The target is a bacterial HIRAN domain-containing protein: MDKKNIIKALVWGMPDKLILPDVVSIQRSETKTSRHKKQGEILYLFRTRVAGLYFYDGYKNIGLFKHKDKVTLVAEPDNPYDWNAIEVFHTRTGIKLGYIPKDKNDALSSLIAGGFKVSGFIVEIISQKADTHQFDDEWRDIIIDIILEM

The starting design is a 67-residue minibinder: MTEEQAKKALAILADNSDTLFDFGIPLGENEDGNTVLFFGNFTLILTKDEVEKVKKNPKALKEILDQ

The two are predicted to dock like this:
């Protein structure tokens, strides 16, 4: 096995983590695919903010959450505004954080419908004063990483 | 995950994004200058021409996967 075939790591899309297999054997003589037997790994899909946080209980309870906490994704096919809507819950507490942003939910909804397991975890929690005319408003965000369990 | 499951998931991502490369799919370049796409335990080697096709139209990846 010639481990020198990989000379440069590349990342498209999400820049924050590059996860390469520890050992990769890549040869031109292979066709377009190669089969692999390892199971149970995760694939890092994308990073996103949780949409609508202000409107749900996660906002006022943001102090309960921390980095690496797991989140659970729940498809909401009966949502009157978006049949692709996906709810985001803080797994340990069951508190609703909001939704996957609309521009990201088509792919995830299709993966869930296809029988694939998707989930996530908190990468960043932001809580800071908003520059508004409203008293004591805080700008709060929760940033999550979405994963495909393989 | 089987090869067929991996291909199905990758095709779903390709169908449902303006650019497939908005997802954090790990990529490498081998000694031949080809792009190696890692999708869990599944590996796909793309030529430069194939990469350019997929960049312009992510659905081209489905055709490549069906080879």
């Amino acid at each position: 096995m010639d481990k020198k075939n990989i000379i440069k790591a590349l990342v498209w899309g999400m820049p924050d983590k590059l996860i390469l297999p520890d050992v990769v054997s890549i040869q031109r003589s292979e066709t377009k695919t190669s089969r692999h037997k390892k199971q149970g790994e995760i694939l890092y899909l994308f990073r996103t903010r949780v949409a609508g946080l202000y409107f749900y209980d996660g906002y006022k309870n943001i102090g309960l959450f921390k980095h690496k906490d797991k989140v659970t994704l729940v498809a909401e096919p009966d949502n009157p505004y978006d049949w692709n809507a996906i709810e985001v819950f803080h797994t340990r507490t069951g508190i609703k954080l909001g939704y996957i942003p609309k521009d990201k939910n088509d792919a995830l909804s299709s993966l869930i419908a296809g029988g694939f397991k998707v989930s996530g975890f908190i990468v960043e929690i932001i809580s800071q004063k908003a520059d508004t005319h409203q008293f004591d408003d805080e700008w709060r965000d929760i940033i999550i990483d979405i994963i495909l369990e393989m | 995950m089987t090869e067929e499951q991996a291909k199905k998931a990758l095709a779903i991502l390709a169908d449902n994004s303006d650019t497939l490369f908005d997802f954090g799919i790990p990529l490498g370049e081998n000694e031949d200058g080809n792009t190696v796409l890692f999708f869990g335990n599944f590996t796909l080697i793309l030529t430069k021409d194939e990469v350019e096709k997929v960049k312009k139209n992510p659905k081209a990846l489905k055709e490549i996967l069906d080879q």

The site is largely hydrophobic. It takes in the target's loop from Ile7 to Met14, strand residues Glu41, Leu43 to Phe46, Leu148 and Met150, and a helical stretch from Lys104 to Gly114, followed by Phe116. The binder lays its first helix against that stretch, while its loops and strands meet the rest.

All structures and binding outcomes here are computed, not measured. Each variant mutates the best binder so far, called the template, and is compared with it.

Taken on its own, Leu27 to Asn is predicted to disfavor binding. In the binder's first strand, Leu27 packs against target Leu10 and Trp12 and forms a backbone hydrogen bond with the former. Asn loses that bond and only grazes these residues. Its polar amide is probably a poor partner for their nonpolar side chains.

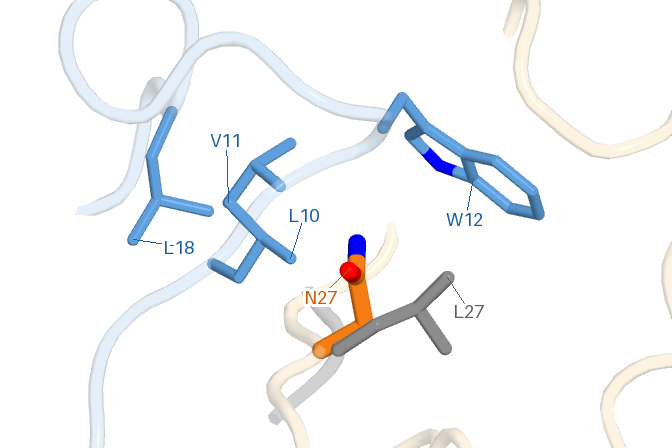
Leu27 to Asn, with the old side chain in gray, the new one in orange, and target Leu10, Val11, Trp12 and Leu18 in blue. In every panel, a dashed line is a polar contact in that particular model; the text goes by what most predictions agree on, which may be fewer bonds.

If Leu13 is changed to Ala, the binder is expected to bind much worse. Leu13 extends from the first helix to target Leu111, and without it no reliable bound pose emerges. A methyl group is presumably too short to fill this hydrophobic space.

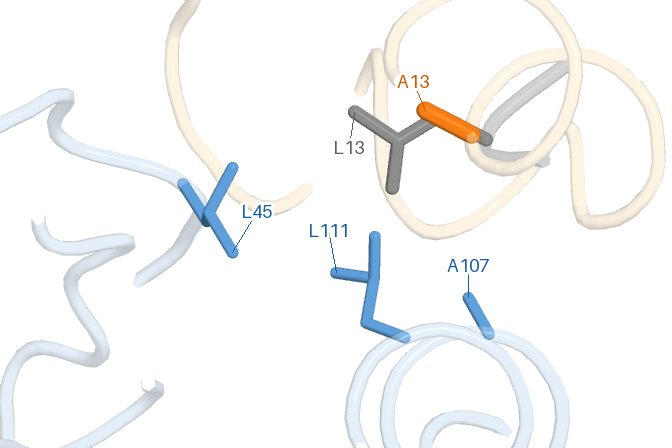
Leu13 to Ala, overlaid on the template's pose, near target Leu45, Ala107 and Leu111.

For the variant combining Pro26 to Phe with Val54 to Ile, the predicted result is a gain over the template. Pro26, in the first strand, lies against target Leu43, whereas Phe meets target Val11 and Met14, nonpolar partners suited to an aromatic ring. The pose shifts, and binder Lys8 gains a hydrogen bond to the backbone of target Gly114. Position 54, in the second helix, has no lasting target contact with either side chain. The ring is the more obvious explanation, but neither mutation is tested alone. Both enter the template.

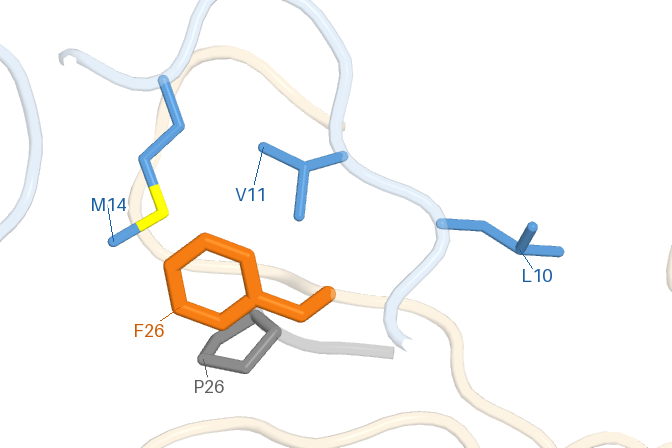
Pro26 to Phe, with the old binder overlaid on the new pose, beside target Leu10, Val11 and Met14.

Asn16 to Gly with Phe26 to Lys counts as a heavy loser for predicted binding. Asn16, in the first helix, hydrogen-bonds to target Ala107 and Ser110. Gly removes its side chain and tends to loosen helices, while Lys puts a charge where the ring meets target Val11 and Met14. Either could explain why the variant has no dependable pose.

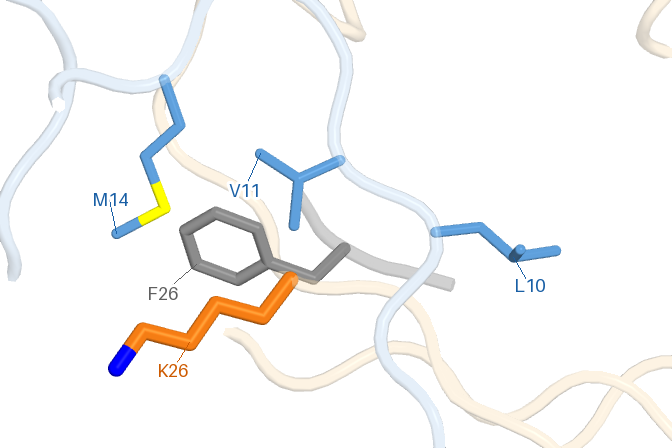
Phe26 to Lys, overlaid on the template's pose, near target Leu10, Val11 and Met14.

The Gly40 to Trp variant behaves in the model as a severely compromised binder. Gly40, in a loop, only brushes target Leu43, while Trp packs against target Leu43, Leu148 and Met150. Elsewhere, however, binder Gly24 loses its backbone hydrogen bond to target Leu45, and binder Asn16 and Phe23 lose some packing. The bulky ring may gain its contacts by unseating others.

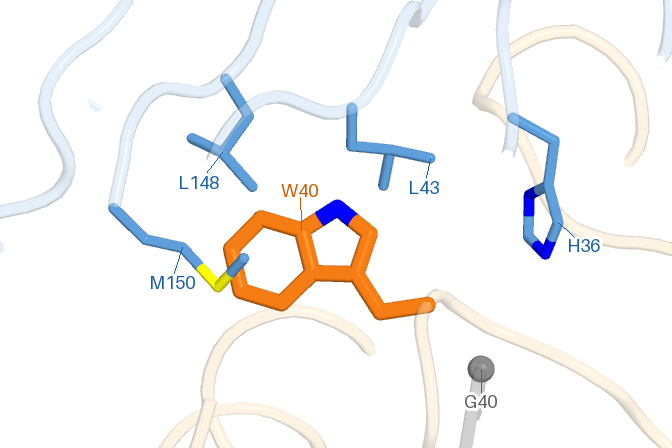
Gly40 to Trp among target His36, Leu43, Leu148 and Met150.

Taken together, Phe23 to Tyr and Leu27 to Val are predicted to disfavor binding strongly. The binder's loop residue Phe23 rests on target Phe46, Lys104 and Ala107, and Tyr gives up the lysine contact. The shorter Val loses both the packing on target Trp12 and the backbone bond to target Leu10. The pose shifts, and the blame cannot be divided between the mutations.

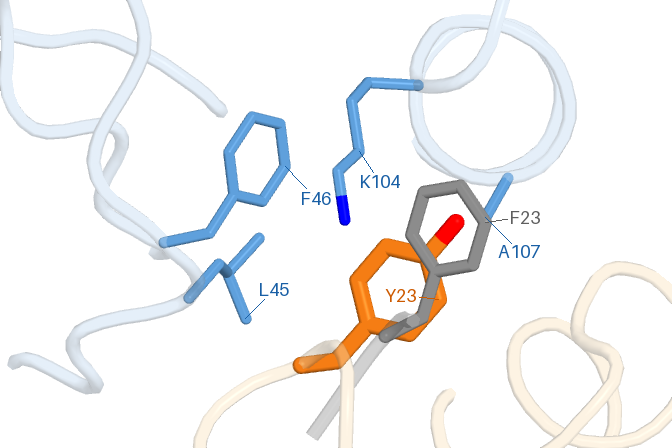
Phe23 to Tyr beside target Leu45, Phe46, Lys104 and Ala107.

If Gly24 becomes Arg and Leu27 becomes Pro, the binder is expected to bind far worse. The original residues make backbone hydrogen bonds to target Leu45 and Leu10, respectively, and the variant yields no credible pose. Arg may crowd a close backbone approach, and Pro lacks the amide hydrogen used in strand pairing.

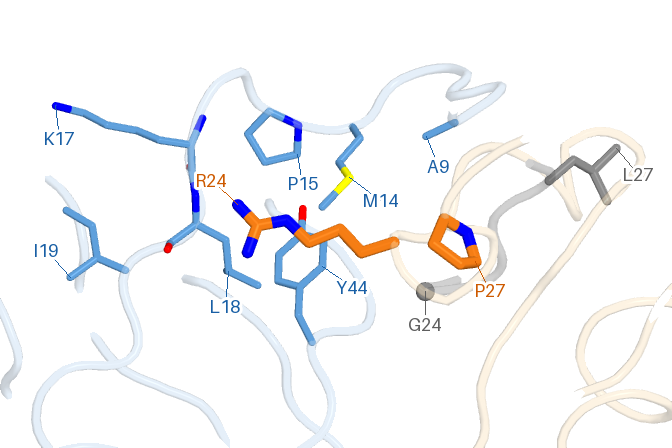
Gly24 to Arg and Leu27 to Pro, overlaid on the template's pose, near target Ala9, Met14, Leu18 and Tyr44.

For Leu27 to Ala with Phe39 to Arg, the computed result is a large loss, with no settled pose. Ala shortens the side chain that reaches target Trp12. Arg brings a charge to the binder's second strand, where Phe39 covers target Leu43 and Leu148. Both plausibly sacrifice hydrophobic packing.

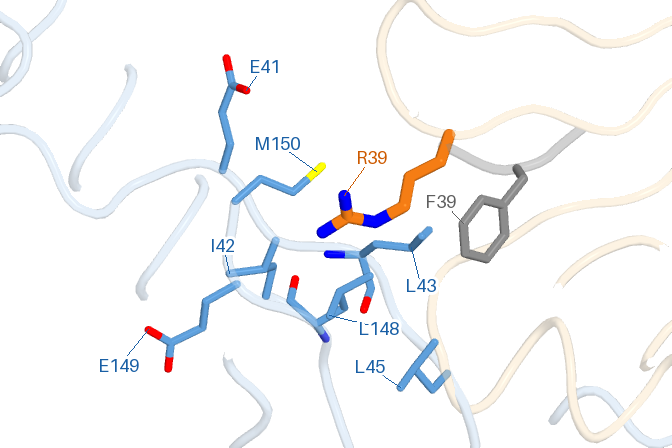
Phe39 to Arg, overlaid on the template's pose, near target Glu41, Leu43, Leu45, Leu148 and Met150.

Phe23 to Trp with Gly40 to Ile rates as a major loser for predicted binding. The model cannot place this variant with confidence. Trp may be too large for the space by target Phe46 and Ala107, and Ile adds bulk at position 40, where a large residue has already proved costly on its own.

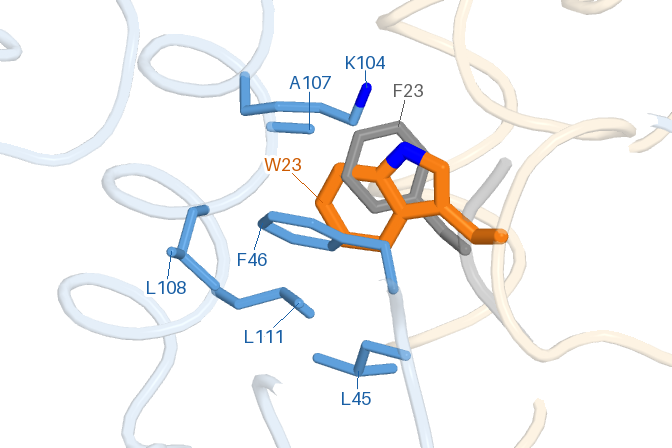
Phe23 to Trp, overlaid on the template's pose, near target Leu45, Phe46, Lys104, Ala107 and Leu111.

The Ile12 to Glu variant is modelled as a greatly weakened binder. Ile12, in the first helix, nestles against target Ser110, Leu111 and Phe116, and no trustworthy pose survives its replacement. Burying a carboxylate here would probably strip it of water without supplying a countercharge.

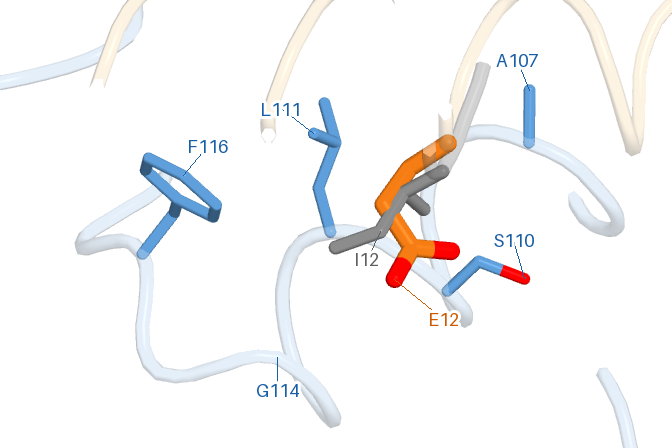
Ile12 to Glu beside target Ala107, Ser110, Leu111, Gly114 and Phe116.

By itself, Phe39 to Pro is predicted to disfavor binding sharply, and it leaves the pose uncertain. The mutation removes the ring that covers target Leu43 and Leu148. Because proline also disrupts strands, the loss may reflect damage to the binder's fold as well as to its packing.

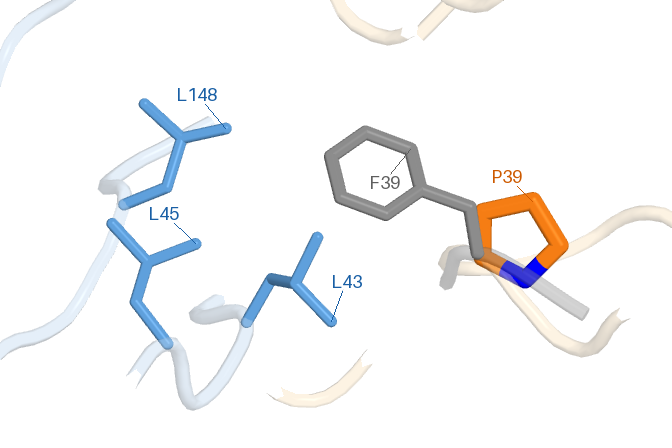
Phe39 to Pro, overlaid on the template's pose, near target Leu43, Leu45 and Leu148.

If Ala9 becomes Leu and Asn30 becomes Lys, the binder is expected to bind much less well. Binder Ala9, in the first helix, touches target Phe116, and Leu extends to target Leu148 and Met150 as well. Lys drops the first strand's faint contacts with target Lys4 and Ile7, and binder Phe26 loses target Met14. Crowding at position 9 is possible, but the contacts do not clearly explain so large a loss.

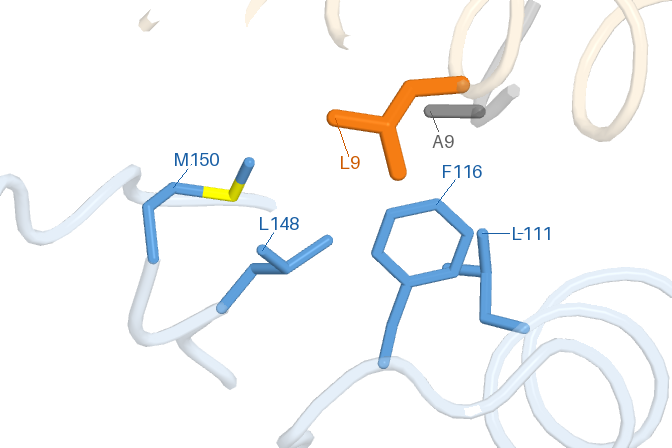
Ala9 to Leu among target Leu111, Phe116, Leu148 and Met150.

For Leu27 to Arg, the predicted result is a steep loss relative to the template. Arg keeps the backbone bond to target Leu10 and packs against target Leu10 and Trp12. Yet the pose shifts, and despite new backbone bonds farther along the chain, binder Phe26 leaves target Met14 and binder Lys55 leaves target Trp12. Together with the Asn variant, this suggests that the position needs nonpolar character as well as reach.

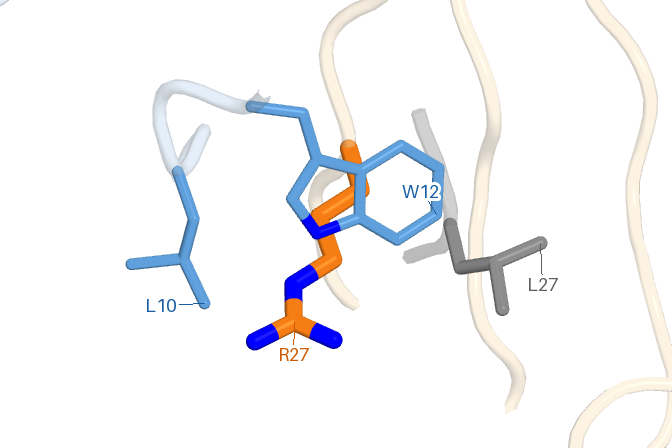
Leu27 to Arg beside target Leu10 and Trp12.

Met1 to Ala counts as a winner for predicted binding. Met1, at the binder's amino terminus, packs on target Met150. Ala keeps that contact and also meets target Glu41, hydrogen-bonding to it through the backbone. In the shifted pose, binder Asn41 makes a backbone hydrogen bond to the same glutamate. The smaller side chain may let the terminus settle closer, and the mutation joins the template.

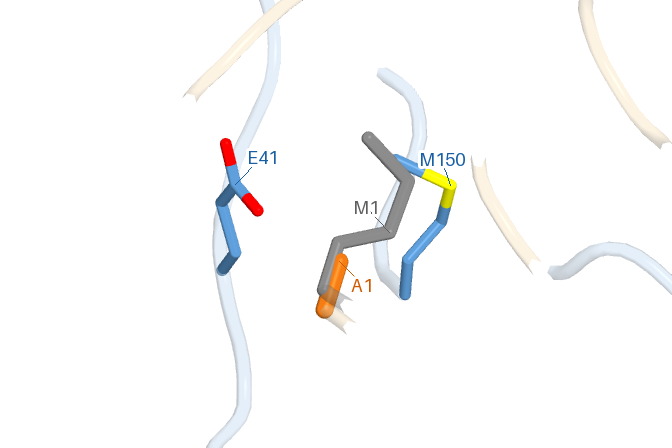
Met1 to Ala, with the old binder overlaid on the new pose, beside target Glu41 and Met150.

The variant carrying Asp22 to Glu and Phe23 to Leu behaves in the model as a badly compromised binder. Asp22, in a loop, forms a salt bridge with target Lys104, which the longer Glu scarcely contacts. Leu gives up the ring's packing on target Phe46, Lys104 and Ala107. The pose shifts, and the backbone bond of binder Gly24 is lost too. Conserving charge and hydrophobicity seems insufficient in this loop, where shape probably matters.

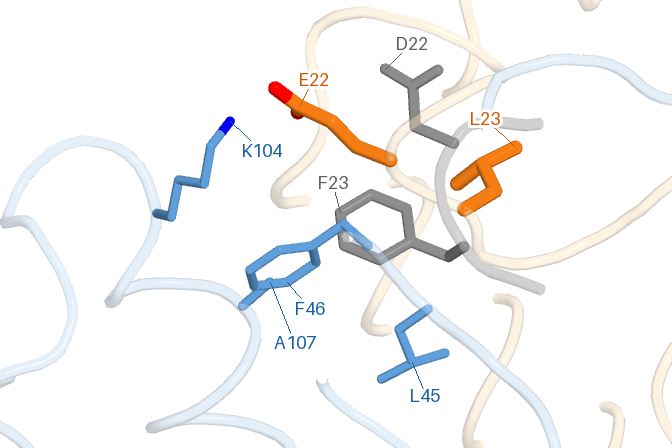
Asp22 to Glu and Phe23 to Leu near target Leu45, Phe46, Lys104 and Ala107.

In combination, Ala6 to Lys and Phe23 to Met are predicted to disfavor binding heavily, and no convincing pose is found. Lys places a long, charged chain in the first helix, where Ala just reaches target Met150. Flexible Met may be a poor substitute for the flat ring against target Phe46.

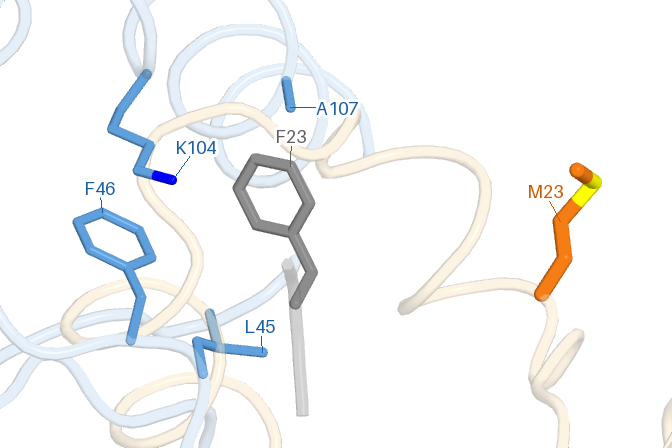
Phe23 to Met, overlaid on the template's pose, near target Leu45, Phe46, Lys104 and Ala107.

If Ala9 becomes Tyr and Ile45 becomes Thr, the binder is expected to bind worse. Tyr reaches beyond target Phe116 to target Leu111 and Leu148, while Thr, in the third strand, loses a marginal contact with target Gln27. The pose shifts, costing binder Gly24 its backbone bond and binder Ala1 its packing on target Glu41. Again a larger residue at position 9 adds contacts without a net benefit, though again a second mutation clouds the cause.

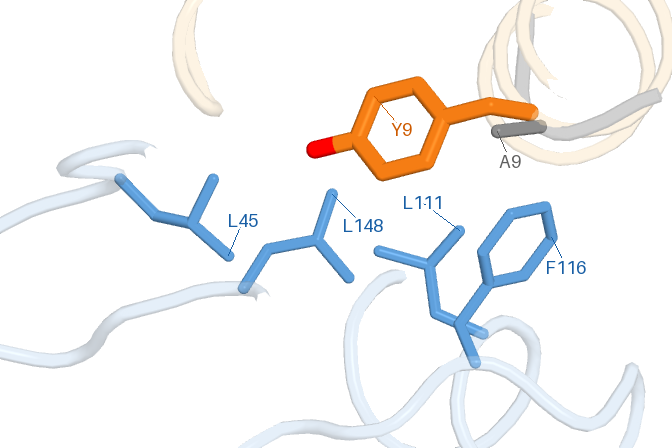
Ala9 to Tyr, with the old binder overlaid on the new pose, among target Leu45, Leu111, Phe116 and Leu148.

For Ile25 to Val with Lys48 to Leu, the computed result is a gain over the template. Neither position, one in a loop and the other in the second helix, holds a persistent target contact before or after. The pose shifts, and binder Asn41 gains a side-chain hydrogen bond to target Glu41. The benefit is presumably indirect and cannot be assigned to either mutation. Both are carried forward.

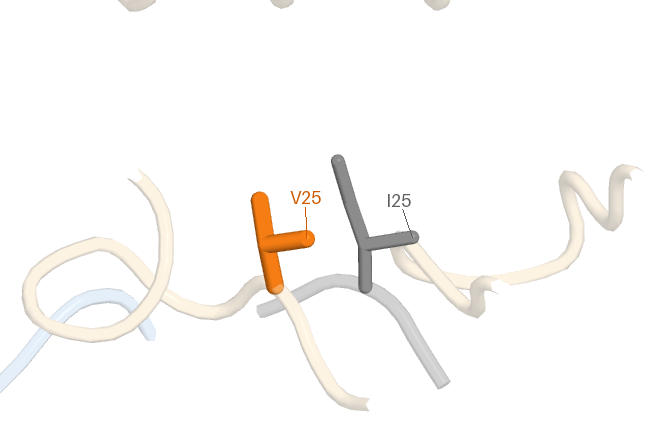
Ile25 to Val, with no target residue close enough to be drawn.

Glu31 to Gln with Asn41 to Arg rates as a heavy loser for predicted binding. Position 31, in a loop, stays clear of steady contact either way. Arg, in another loop, might seem a natural partner for target Glu41, but it forms no salt bridge. It keeps the backbone bond and packing, loses the side-chain bond made by Asn, and the binder adopts a different pose. The short amide may simply fit better.

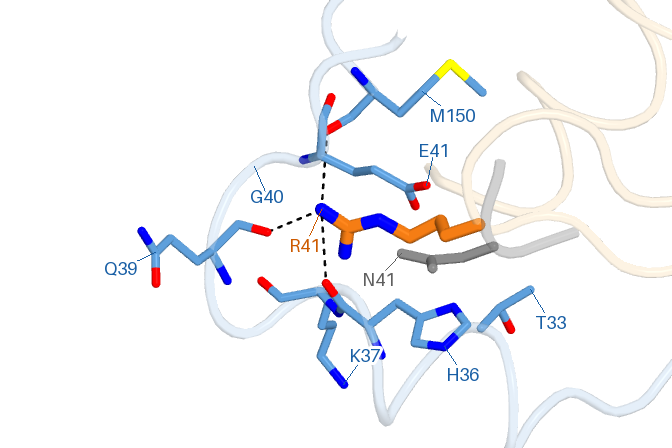
Asn41 to Arg, with the old binder overlaid on the new pose, near target His36, Lys37, Glu41 and Met150.

The best design therefore carries Met1 to Ala, Ile25 to Val, Pro26 to Phe, Lys48 to Leu and Val54 to Ile. It is predicted to bind far better than the starting design, with a confidently modelled interface.

Its sequence is: ATEEQAKKALAILADNSDTLFDFGVFLGENEDGNTVLFFGNFTLILTLDEVEKIKKNPKALKEILDQ

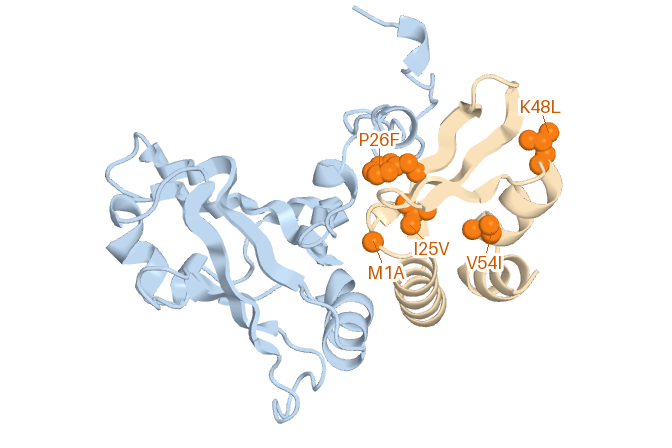
The final complex, with the target in pale blue, the binder in pale orange, and side chains that differ from the start as orange spheres.

Against this target, the predictions favor well-fitted hydrophobic side chains at the center of the interface. The clearest cases are binder Ile12 and Leu13 against target Leu111, Leu27 against target Trp12, and Phe39 over target Leu43, Leu148 and Met150. Binder Phe23 on target Phe46, and Phe26 on target Val11 and Met14, also appear preferred, although their evidence comes from paired mutations.

Around this center, the predictions favor small residues at binder positions 1 and 40, and more tentatively at 9 and 24. The binder's short amides Asn16 and Asn41 supply hydrogen bonds to target Ser110 and Glu41, and its Lys8 bonds to the backbone of target Gly114. The changes to avoid are polar or charged groups on the hydrophobic patches, shortened anchoring side chains, proline in place of Leu27 or Phe39, and added bulk that makes new contacts at the expense of existing ones.